A histidine, set between a proline and an alanine in a short helical turn, was the most distinctive residue of the site on Cystatin-B from Neopterygii. The binder was an antibody Fv. All structures and outcomes described here came from a prediction model and might not hold for real binding.

Target sequence: MSLCGGTSDVKEANEKVQQICDNVKEHAEQKANKKFDVFQARSYKTQVVAGTNYFIKVHVGGDEHVHLRVHEQLPHAGGKLELSNIQTSKSHQDPVEYF

Starting Fv: VH: QVQLVQSGAEVKKPGSSVKVSCKASGGTISNSIISWVRQAPGQGLEWMGWIDLFIDLTNYAQKFQGRVIITADESSNTAYMELNSLKSEDTAVYYCAKFALGFRLYDDPDDDEVDEIWGQGTMVTVSS VL: DIVLTQTPLSLPVSLGDQASISCRSSQSVVDSDGNSLLHWYLQKPGQSPKLLIYKVSNRFSGVPDRFSGSGSGTDFTLKISRVEAEDLGVYFCSQDLELMRQTFGAGTKLELK

Backbone model:
């Protein structure tokens, strides 16, 4: 069954999701006005649109987390990443949701 | 240098099924999108569907929904397209194409980069 | 679905001629970033299709600079400044805006007079 514009279940982060996070880390720090010494992806959801939206739970030390919204362009559009939104002051218990 | 090698030509009867393979060499299908496109003799190109091996998602053209199954076996570096309930109108060359997924920042000033490779095609003939 | 209409369907040329192929889309192919996701493929006789131009005007790796693409909105053009023998074949425009669900034009056969 195809999910047109639908959303995935939550998945455990993997090496590729961590690479996405590392690529947008500086932008995340700018938006949060804070340096992150720990920036470890924990889990994520995807949404297929014109490209892919990633909603990623990132551990930033202690119980503190941030949730990132990252857009990845279609391959023919260039496949570039953009951090489009961030939610700060999250805990490990806060579910990853679309925002 | 990445290549996609497809399975050989097939002759099928109406009502049967065909499964075409698409094996990558010189690179991996992991973290790629594998798309399937067909071309009836003397006709244009028709997209059938794709599989995204990073997010584990398939998407099928409406025309083929319910008849086409696209799968992959990453351990053998091979994607498959199965078309069921064959009709004479399904006589065509079937192509696979691989699109690599890249990770570059949106505000990166570098030129866009596209990585796209096509298989050689597989002729499927459906006749009584 | 987005319909792509190519003209002409057949384009007879002599070697060294300039060639021009038009593609019109039934609706916008512009993504949220402003990219027009309109692409061109060449299928040489007996071969699989090969990407030539992506996002209107960007040449794919290895494509000679005699190929150029242009256009905006719903009207797009592929030009070949000086046709060579290896350029003969069928040209398809394509779009993949919505969930990478490709549609193709009917093709333009570039052939010798």
């Amino acid at each position: 069954m195809s999910l047109c514009g639908g959303t995935s279940d939550v998945k455990e982060a993997n090496e590729k999701v961590q690479q996405i996070c590392d690529n947008v880390k500086e932008h995340a720090e700018q938006k949060a006005n804070k340096k992150f010494d720990v920036f470890q992806a924990r889990s994520y959801k995807t949404q297929v649109v014109a490209g892919t939206n990633y909603f990623i739970k990132v551990h930033v030390g202690g119980d503190e987390h941030v949730h990132l919204r990252v857009h990845e362009q279609l391959p023919h559009a260039g496949g570039k990443l953009e951090l489009s939104n961030i939610q700060t002051s999250k805990s490990h218990q806060d579910p990853v949701e679309y925002f | 240098q990445v290549q996609l090698v497809q399975s050989g030509a097939e002759v099928k009867k109406p009502g049967s099924s065909v499964k075409v393979s698409c094996k990558a060499s010189g690179g991996t299908i992991s973290n790629s999108i594998i798309s399937w496109v067909r071309q009836a003799p003397g006709q244009g190109l028709e997209w059938m569907g794709w599989i995204d091996l990073f997010i584990d998602l398939t998407n099928y053209a409406q025309k083929f929904q319910g008849r086409v199954i696209i799968t992959a076996d990453e351990s053998s570096n091979t994607a498959y397209m199965e078309l069921n309930s064959l009709k004479s109108e399904d006589t065509a060359v079937y192509y696979c194409a691989k699109f690599a997924l890249g990770f570059r920042l949106y505000d990166d000033p570098d030129d866009d980069e596209v990585d796209e490779i096509w298989g050689q095609g597989t002729m499927v003939t459906v006749s009584s | 679905d987005i319909v792509l209409t190519q003209t002409p369907l057949s384009l007879p040329v002599s070697l060294g001629d300039q060639a021009s192929i038009s593609c019109r889309s039934s609706q916008s192919v512009v993504d949220s970033d402003g990219n027009s996701l309109l692409h061109w493929y060449l299928q040489k006789p007996g071969q699989s299709p090969k990407l030539l131009i992506y996002k209107v005007s960007n040449r794919f790796s290895g494509v000679p600079d005699r190929f150029s693409g242009s256009g905006s909105g719903t009207d797009f053009t592929l030009k070949i400044s000086r046709v060579e023998a290896e350029d003969l074949g069928v040209y398809f425009c394509s779009q993949d805006l919505e969930l990478m669900r490709q549609t193709f034009g009917a093709g333009t056969k570039l052939e010798l007079k």

Numbering ran sequentially along each chain. Binder residues carry the label VH or VL, and unlabelled residues belong to the target. Each variant was built on the running best and compared with it. The first running best was the starting Fv, which the model could not place with confidence.

VH I33→E, in CDR-H1, lowered predicted affinity and was dropped. Neither the isoleucine nor the glutamate design had a reliable pose, so contacts offered no explanation.

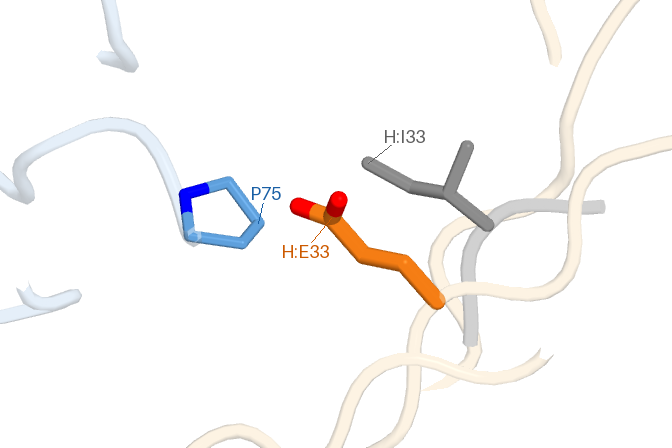
VH I33→E near target P75, with the old side chain gray, the new one orange and target residues blue. Only one of the repeated predictions is pictured each time, with dashes for its possible hydrogen bonds; the description keeps to bonds found in a majority of the models.

The pair VH Y106→I (CDR-H3) and VL D33→Y (CDR-L1) was favored by the calculation and became the running best. A confident pose emerged, in which VH I106 lay against K80 and E82 and formed a backbone hydrogen bond with L81. VL Y33 packed against H71, Q73 and E82, hydrogen-bonding to H71 and E82. Removing an acid near E82 may have helped, but neither mutation was tested alone.

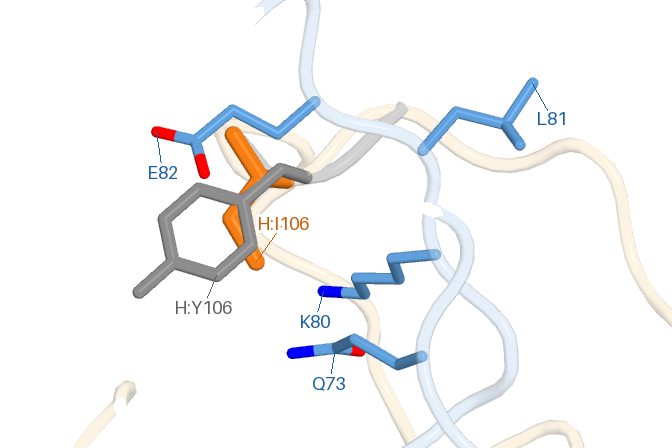
VH Y106→I beside target Q73, K80, L81 and E82.

VH E116→Q (CDR-H3) with VL D96→E and VL L99→D (both CDR-L3) was predicted to be very harmful. Both original acids had hydrogen-bonded to H76, and the leucine had rested on V48 and V49. The pose became uncertain, perhaps because the histidine's partners were altered or because an acid now faced the valines.

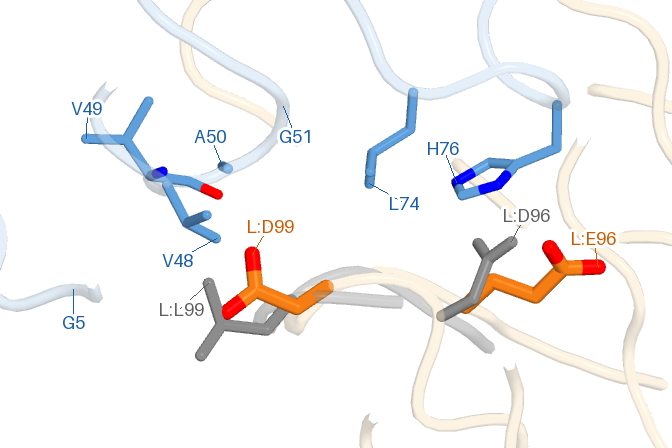
VL L99→D and VL D96→E with target V48, V49, L74 and H76.

VH F54→L, in CDR-H2, was predicted to be harmless but was not adopted. The phenylalanine had touched K16, I20 and Y54, whereas leucine reached only K16, and the VH I55 backbone gained a hydrogen bond to K11. The aromatic ring appeared dispensable.

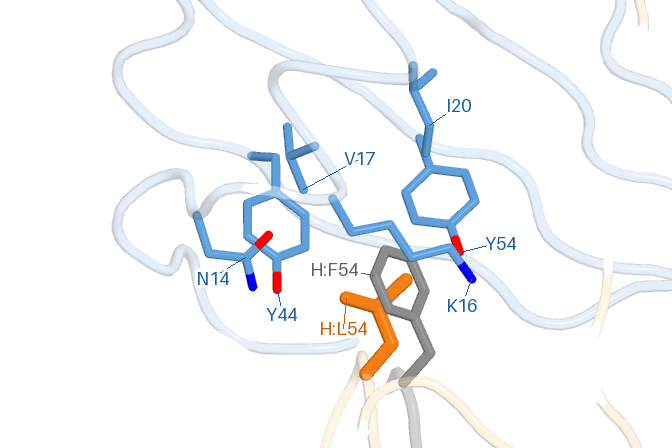
VH F54→L among target K16, V17, I20 and Y54.

VH A100→L and VH D110→I, both in CDR-H3, left predicted affinity about level and were not kept. VH residue 100 only grazed P75 in either form. VH residue 110 lost a backbone hydrogen bond to K80, and VH I106 lost its packing there, but a new salt bridge from VH D111 to that lysine may have compensated.

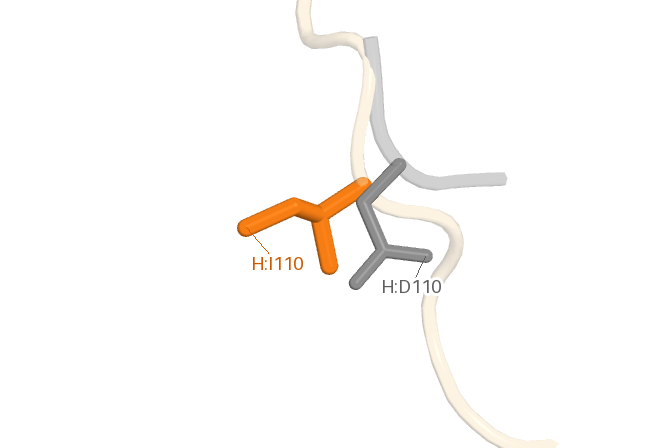
VH D110→I, with no target residue near enough to be drawn.

With VL L37→Y, in CDR-L1, predicted affinity was higher, and the variant became the running best. Leucine had covered L74 and A77, and the larger ring also reached H76, which plausibly accounted for the gain. Elsewhere, VH L101 met E72 and VH I55 bonded to K11, while VH I106 left K80 and hydrogen bonds from VL Y33 to H71 and VL K55 to A77 were lost.

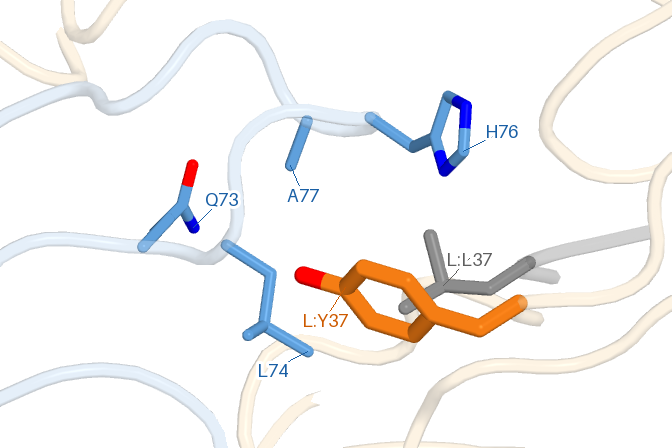
VL L37→Y beside target L74, H76 and A77.

Combining VH F54→Q, VH G102→L (CDR-H3) and VL Y37→D made the Fv far less likely to bind, by the model. No dependable pose remained. Polar groups had replaced the rings that covered I20 and Y54 on one side and L74 to A77 on the other, and a bulky residue had replaced a glycine skirting G78 and G79. Any of these could have been responsible.

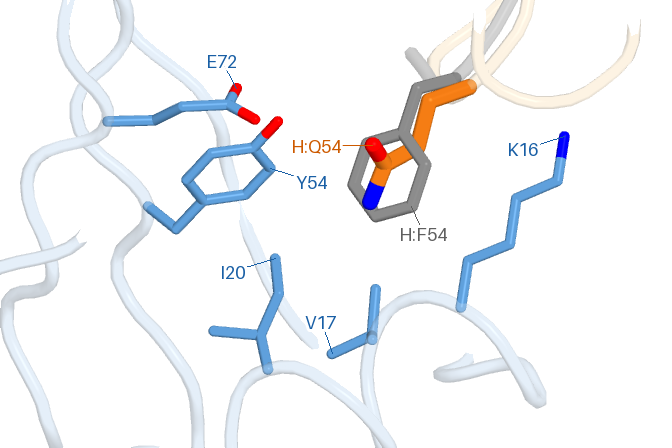
VH F54→Q, overlaid on the earlier design's pose, with target K16, I20 and Y54.

The CDR-H3 pair VH R104→Y and VH D112→E was inferior by the score. Tyrosine kept the backbone hydrogen bond to L81, and the longer acid packed against K80, which aspartate had only brushed. VH L101 lost E72, but these small shifts did not clearly explain the decline.

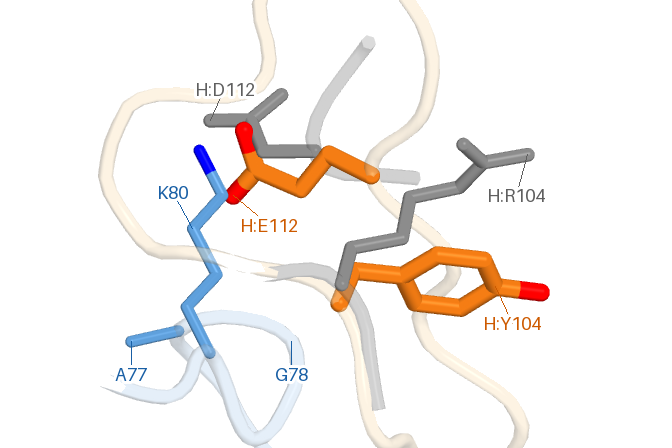
VH R104→Y and VH D112→E near target A77, G78 and K80.

VH F103→Y (CDR-H3) together with VL Y37→R was strongly disfavored by the calculation, which no longer settled on a pose. The phenylalanine had packed against I20 and L81, with its backbone bonded to N23. An added hydroxyl may have suited those nonpolar neighbours poorly, or arginine may have been a poor cover for L74, H76 and A77.

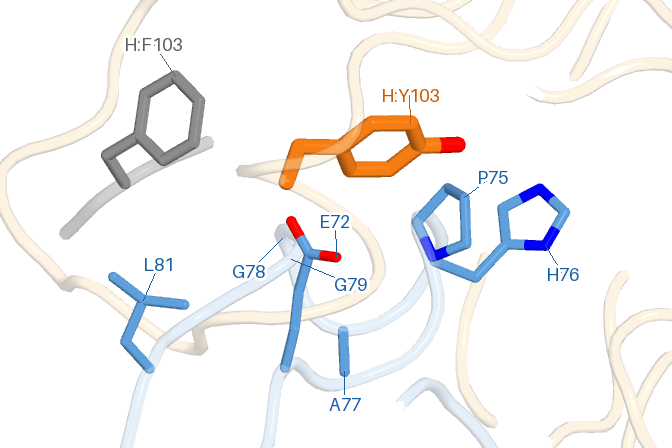
VH F103→Y, overlaid on the earlier design's pose, with target E72, P75, H76 and L81.

For VH L105→W (CDR-H3) plus VL Y33→N, predicted affinity was much lower, and the pose was again uncertain. The leucine had fitted against V24 and H27, where tryptophan may have been too large. The same variant also gave up the tyrosine that had contacted H71 and E82.

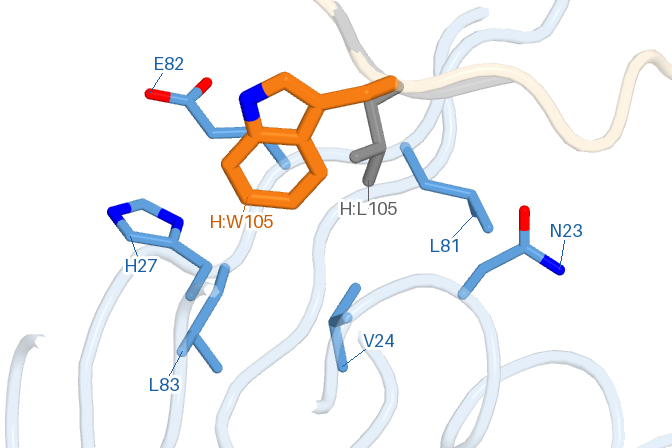
VH L105→W beside target N23, V24, H27 and L81.

VH F54→W with VL L99→R was neither favored nor disfavored by the calculation and was set aside. Tryptophan retained K16 and I20 but not Y54. Arginine still lay against C4 and V48, although the leucine's contacts with G5 and V49, including a backbone hydrogen bond, disappeared. VH L105 gained L81 and VH L101 lost E72. Both mutated positions seemed to tolerate larger side chains.

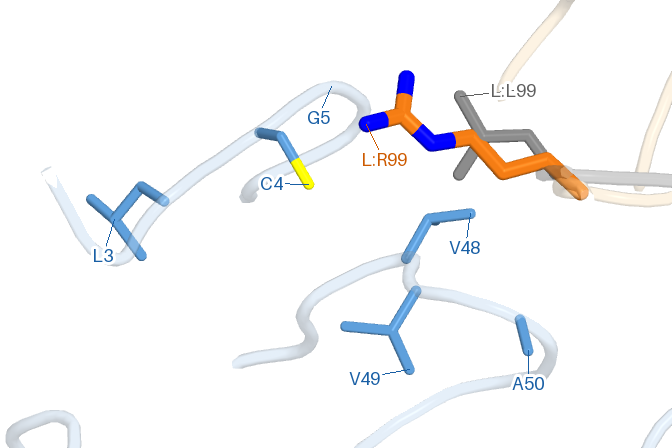
VL L99→R with target C4, G5, V48 and V49.

A variant carrying VH F54→W, VL H39→L (CDR-L1) and VL K55→T (CDR-L2) was far inferior by the score and could not be placed reliably. VL H39 had packed and hydrogen-bonded with H76, and VL K55 had leaned on H76 and A77. Because the tryptophan had just been tolerated, disturbing the surroundings of H76 was the likelier cause.

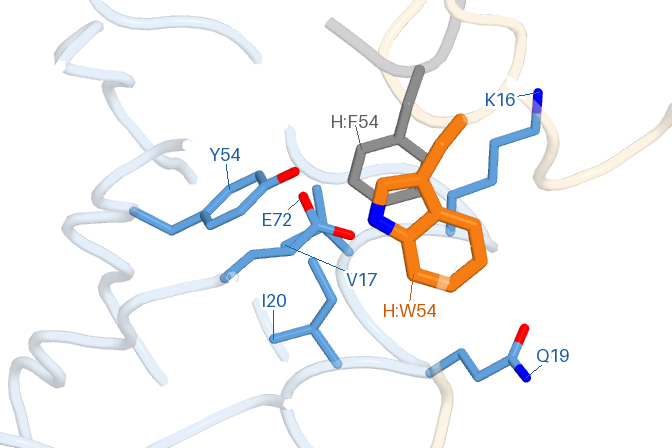
VH F54→W among target K16, Q19, I20 and Y54.

VH F103→L and VL Y33→N were together predicted to be harmful. Leucine kept the backbone bond to N23 but traded I20 and L81 for K16 and Q19, and asparagine held none of the tyrosine's contacts. Although VH L105 gained L81, VL Y37 lost H76, VL L99 lost its bond to V49 and VL M100 lost L74, suggesting a general loosening on the VL side.

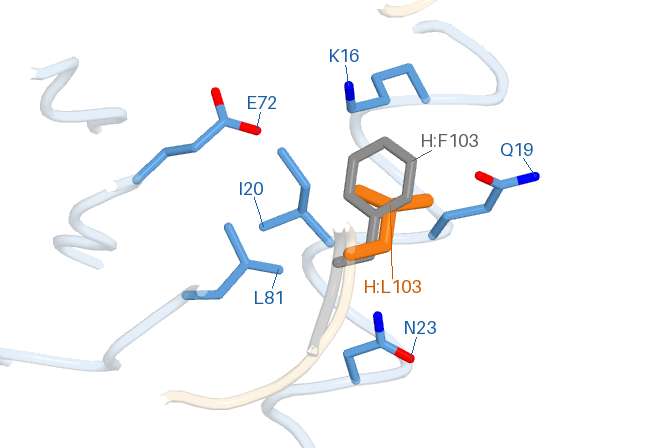
VH F103→L with target K16, Q19, I20, N23 and L81.

VH R104→K with VL L99→G was more likely to bind, by the model, and became the running best. Both positions kept their backbone hydrogen bonds, to L81 and V49 respectively, and VH L105 gained packing against L81. Glycine gave up the leucine's packing on C4, G5, V48 and V49, which suggested that the main chain mattered more there.

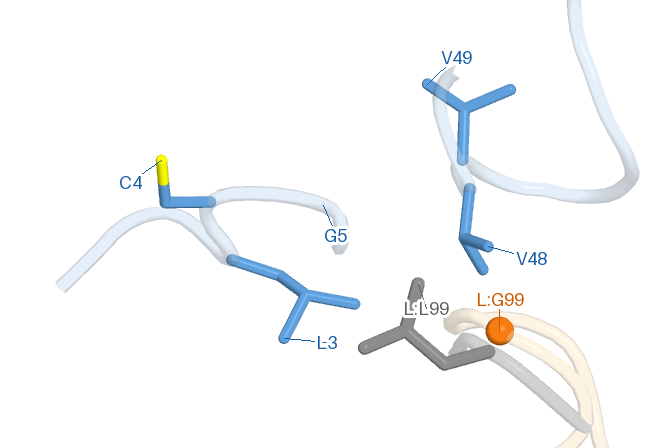
VL L99→G near target C4, G5, V48 and V49.

The calculation favored the combination of VH F54→L, VH G102→N and VH F103→L, which was carried forward. VH L54 held I20 and Y54 but not K16, and VH L103 exchanged N23 and L81 for Q19. Where glycine had made only glancing contact, VH N102 packed against K80 and formed a backbone bond with G79. VH D56 gained a salt bridge to K16 and VH I33 reached P75, while VL Y33 lost H71 and E82. The asparagine was the only previously untried mutation, but its share could not be isolated.

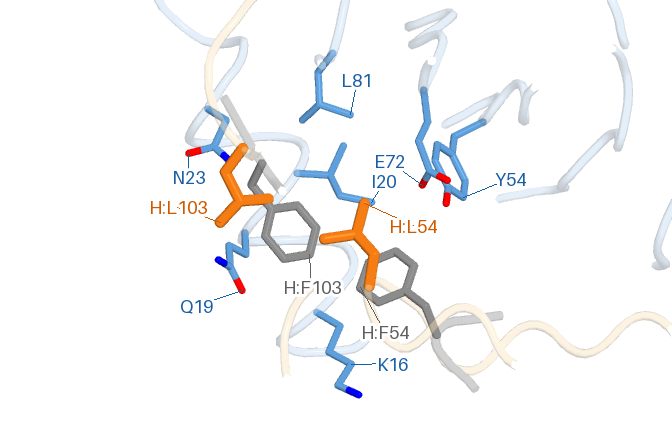
VH F54→L and VH F103→L with target K16, Q19, I20 and Y54.

VH I33→F and VL M100→A (CDR-L3) were jointly predicted to be helpful and were retained. Phenylalanine took over the packing on P75, while alanine largely withdrew from the methionine's contacts with L74 and P75. New hydrogen bonds joined VH N31 to Q19 and framework VL Y41 to H76. These may have outweighed the loss of the VH N102 bond to G79 and of VH L101 packing on E72 and P75.

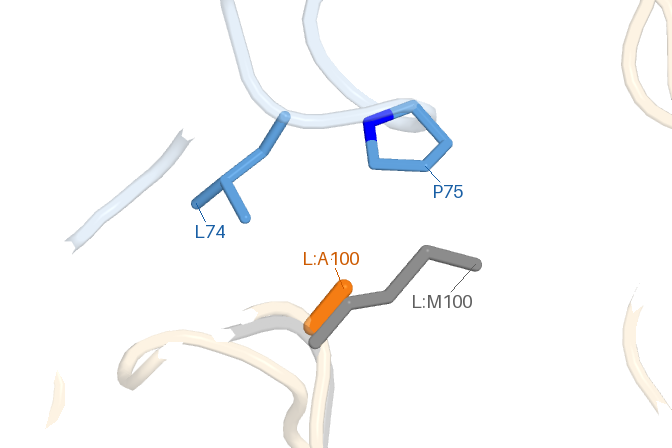
VL M100→A beside target L74 and P75.

This variant was the best overall, with a confident modelled interface and a predicted affinity far above that of the start.

Final Fv: VH: QVQLVQSGAEVKKPGSSVKVSCKASGGTISNSFISWVRQAPGQGLEWMGWIDLLIDLTNYAQKFQGRVIITADESSNTAYMELNSLKSEDTAVYYCAKFALNLKLIDDPDDDEVDEIWGQGTMVTVSS VL: DIVLTQTPLSLPVSLGDQASISCRSSQSVVDSYGNSYLHWYLQKPGQSPKLLIYKVSNRFSGVPDRFSGSGSGTDFTLKISRVEAEDLGVYFCSQDLEGARQTFGAGTKLELK

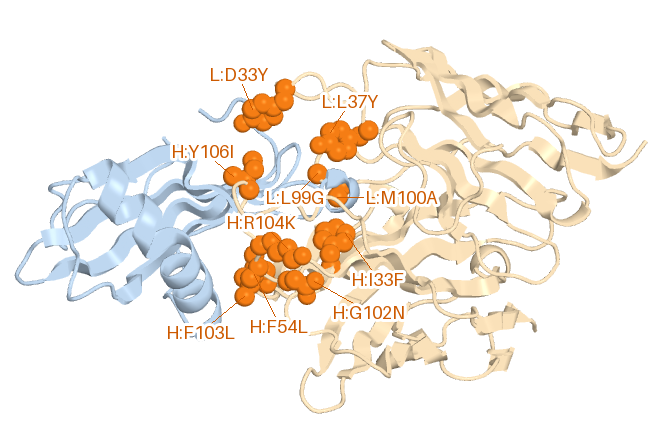
The whole final complex, with the target pale blue, the binder pale orange and side chains differing from the start as orange spheres.

The predictions favored a binder that surrounded H76 with hydrogen-bonding side chains (VH E116 and VL H39, Y41 and D96) and covered the adjoining L74, P75 and A77 with aromatic rings (VL Y37, VH F33 and VH F99). The I20 and Y54 patch suited a hydrophobic residue at VH 54, with leucine sufficient, while nearby K16 paired with the acids VH D56 and VH E74. L81 and V49 were held largely through the backbone, with lysine and isoleucine at VH 104 and 106 and glycine at VL 99, and leucine at VH 105 added packing on N23 and L81. The changes to avoid, by the model, were altering the polar partners of H76, placing a charge at VL 37 and enlarging VH 105 to tryptophan, although each was tested only alongside other mutations.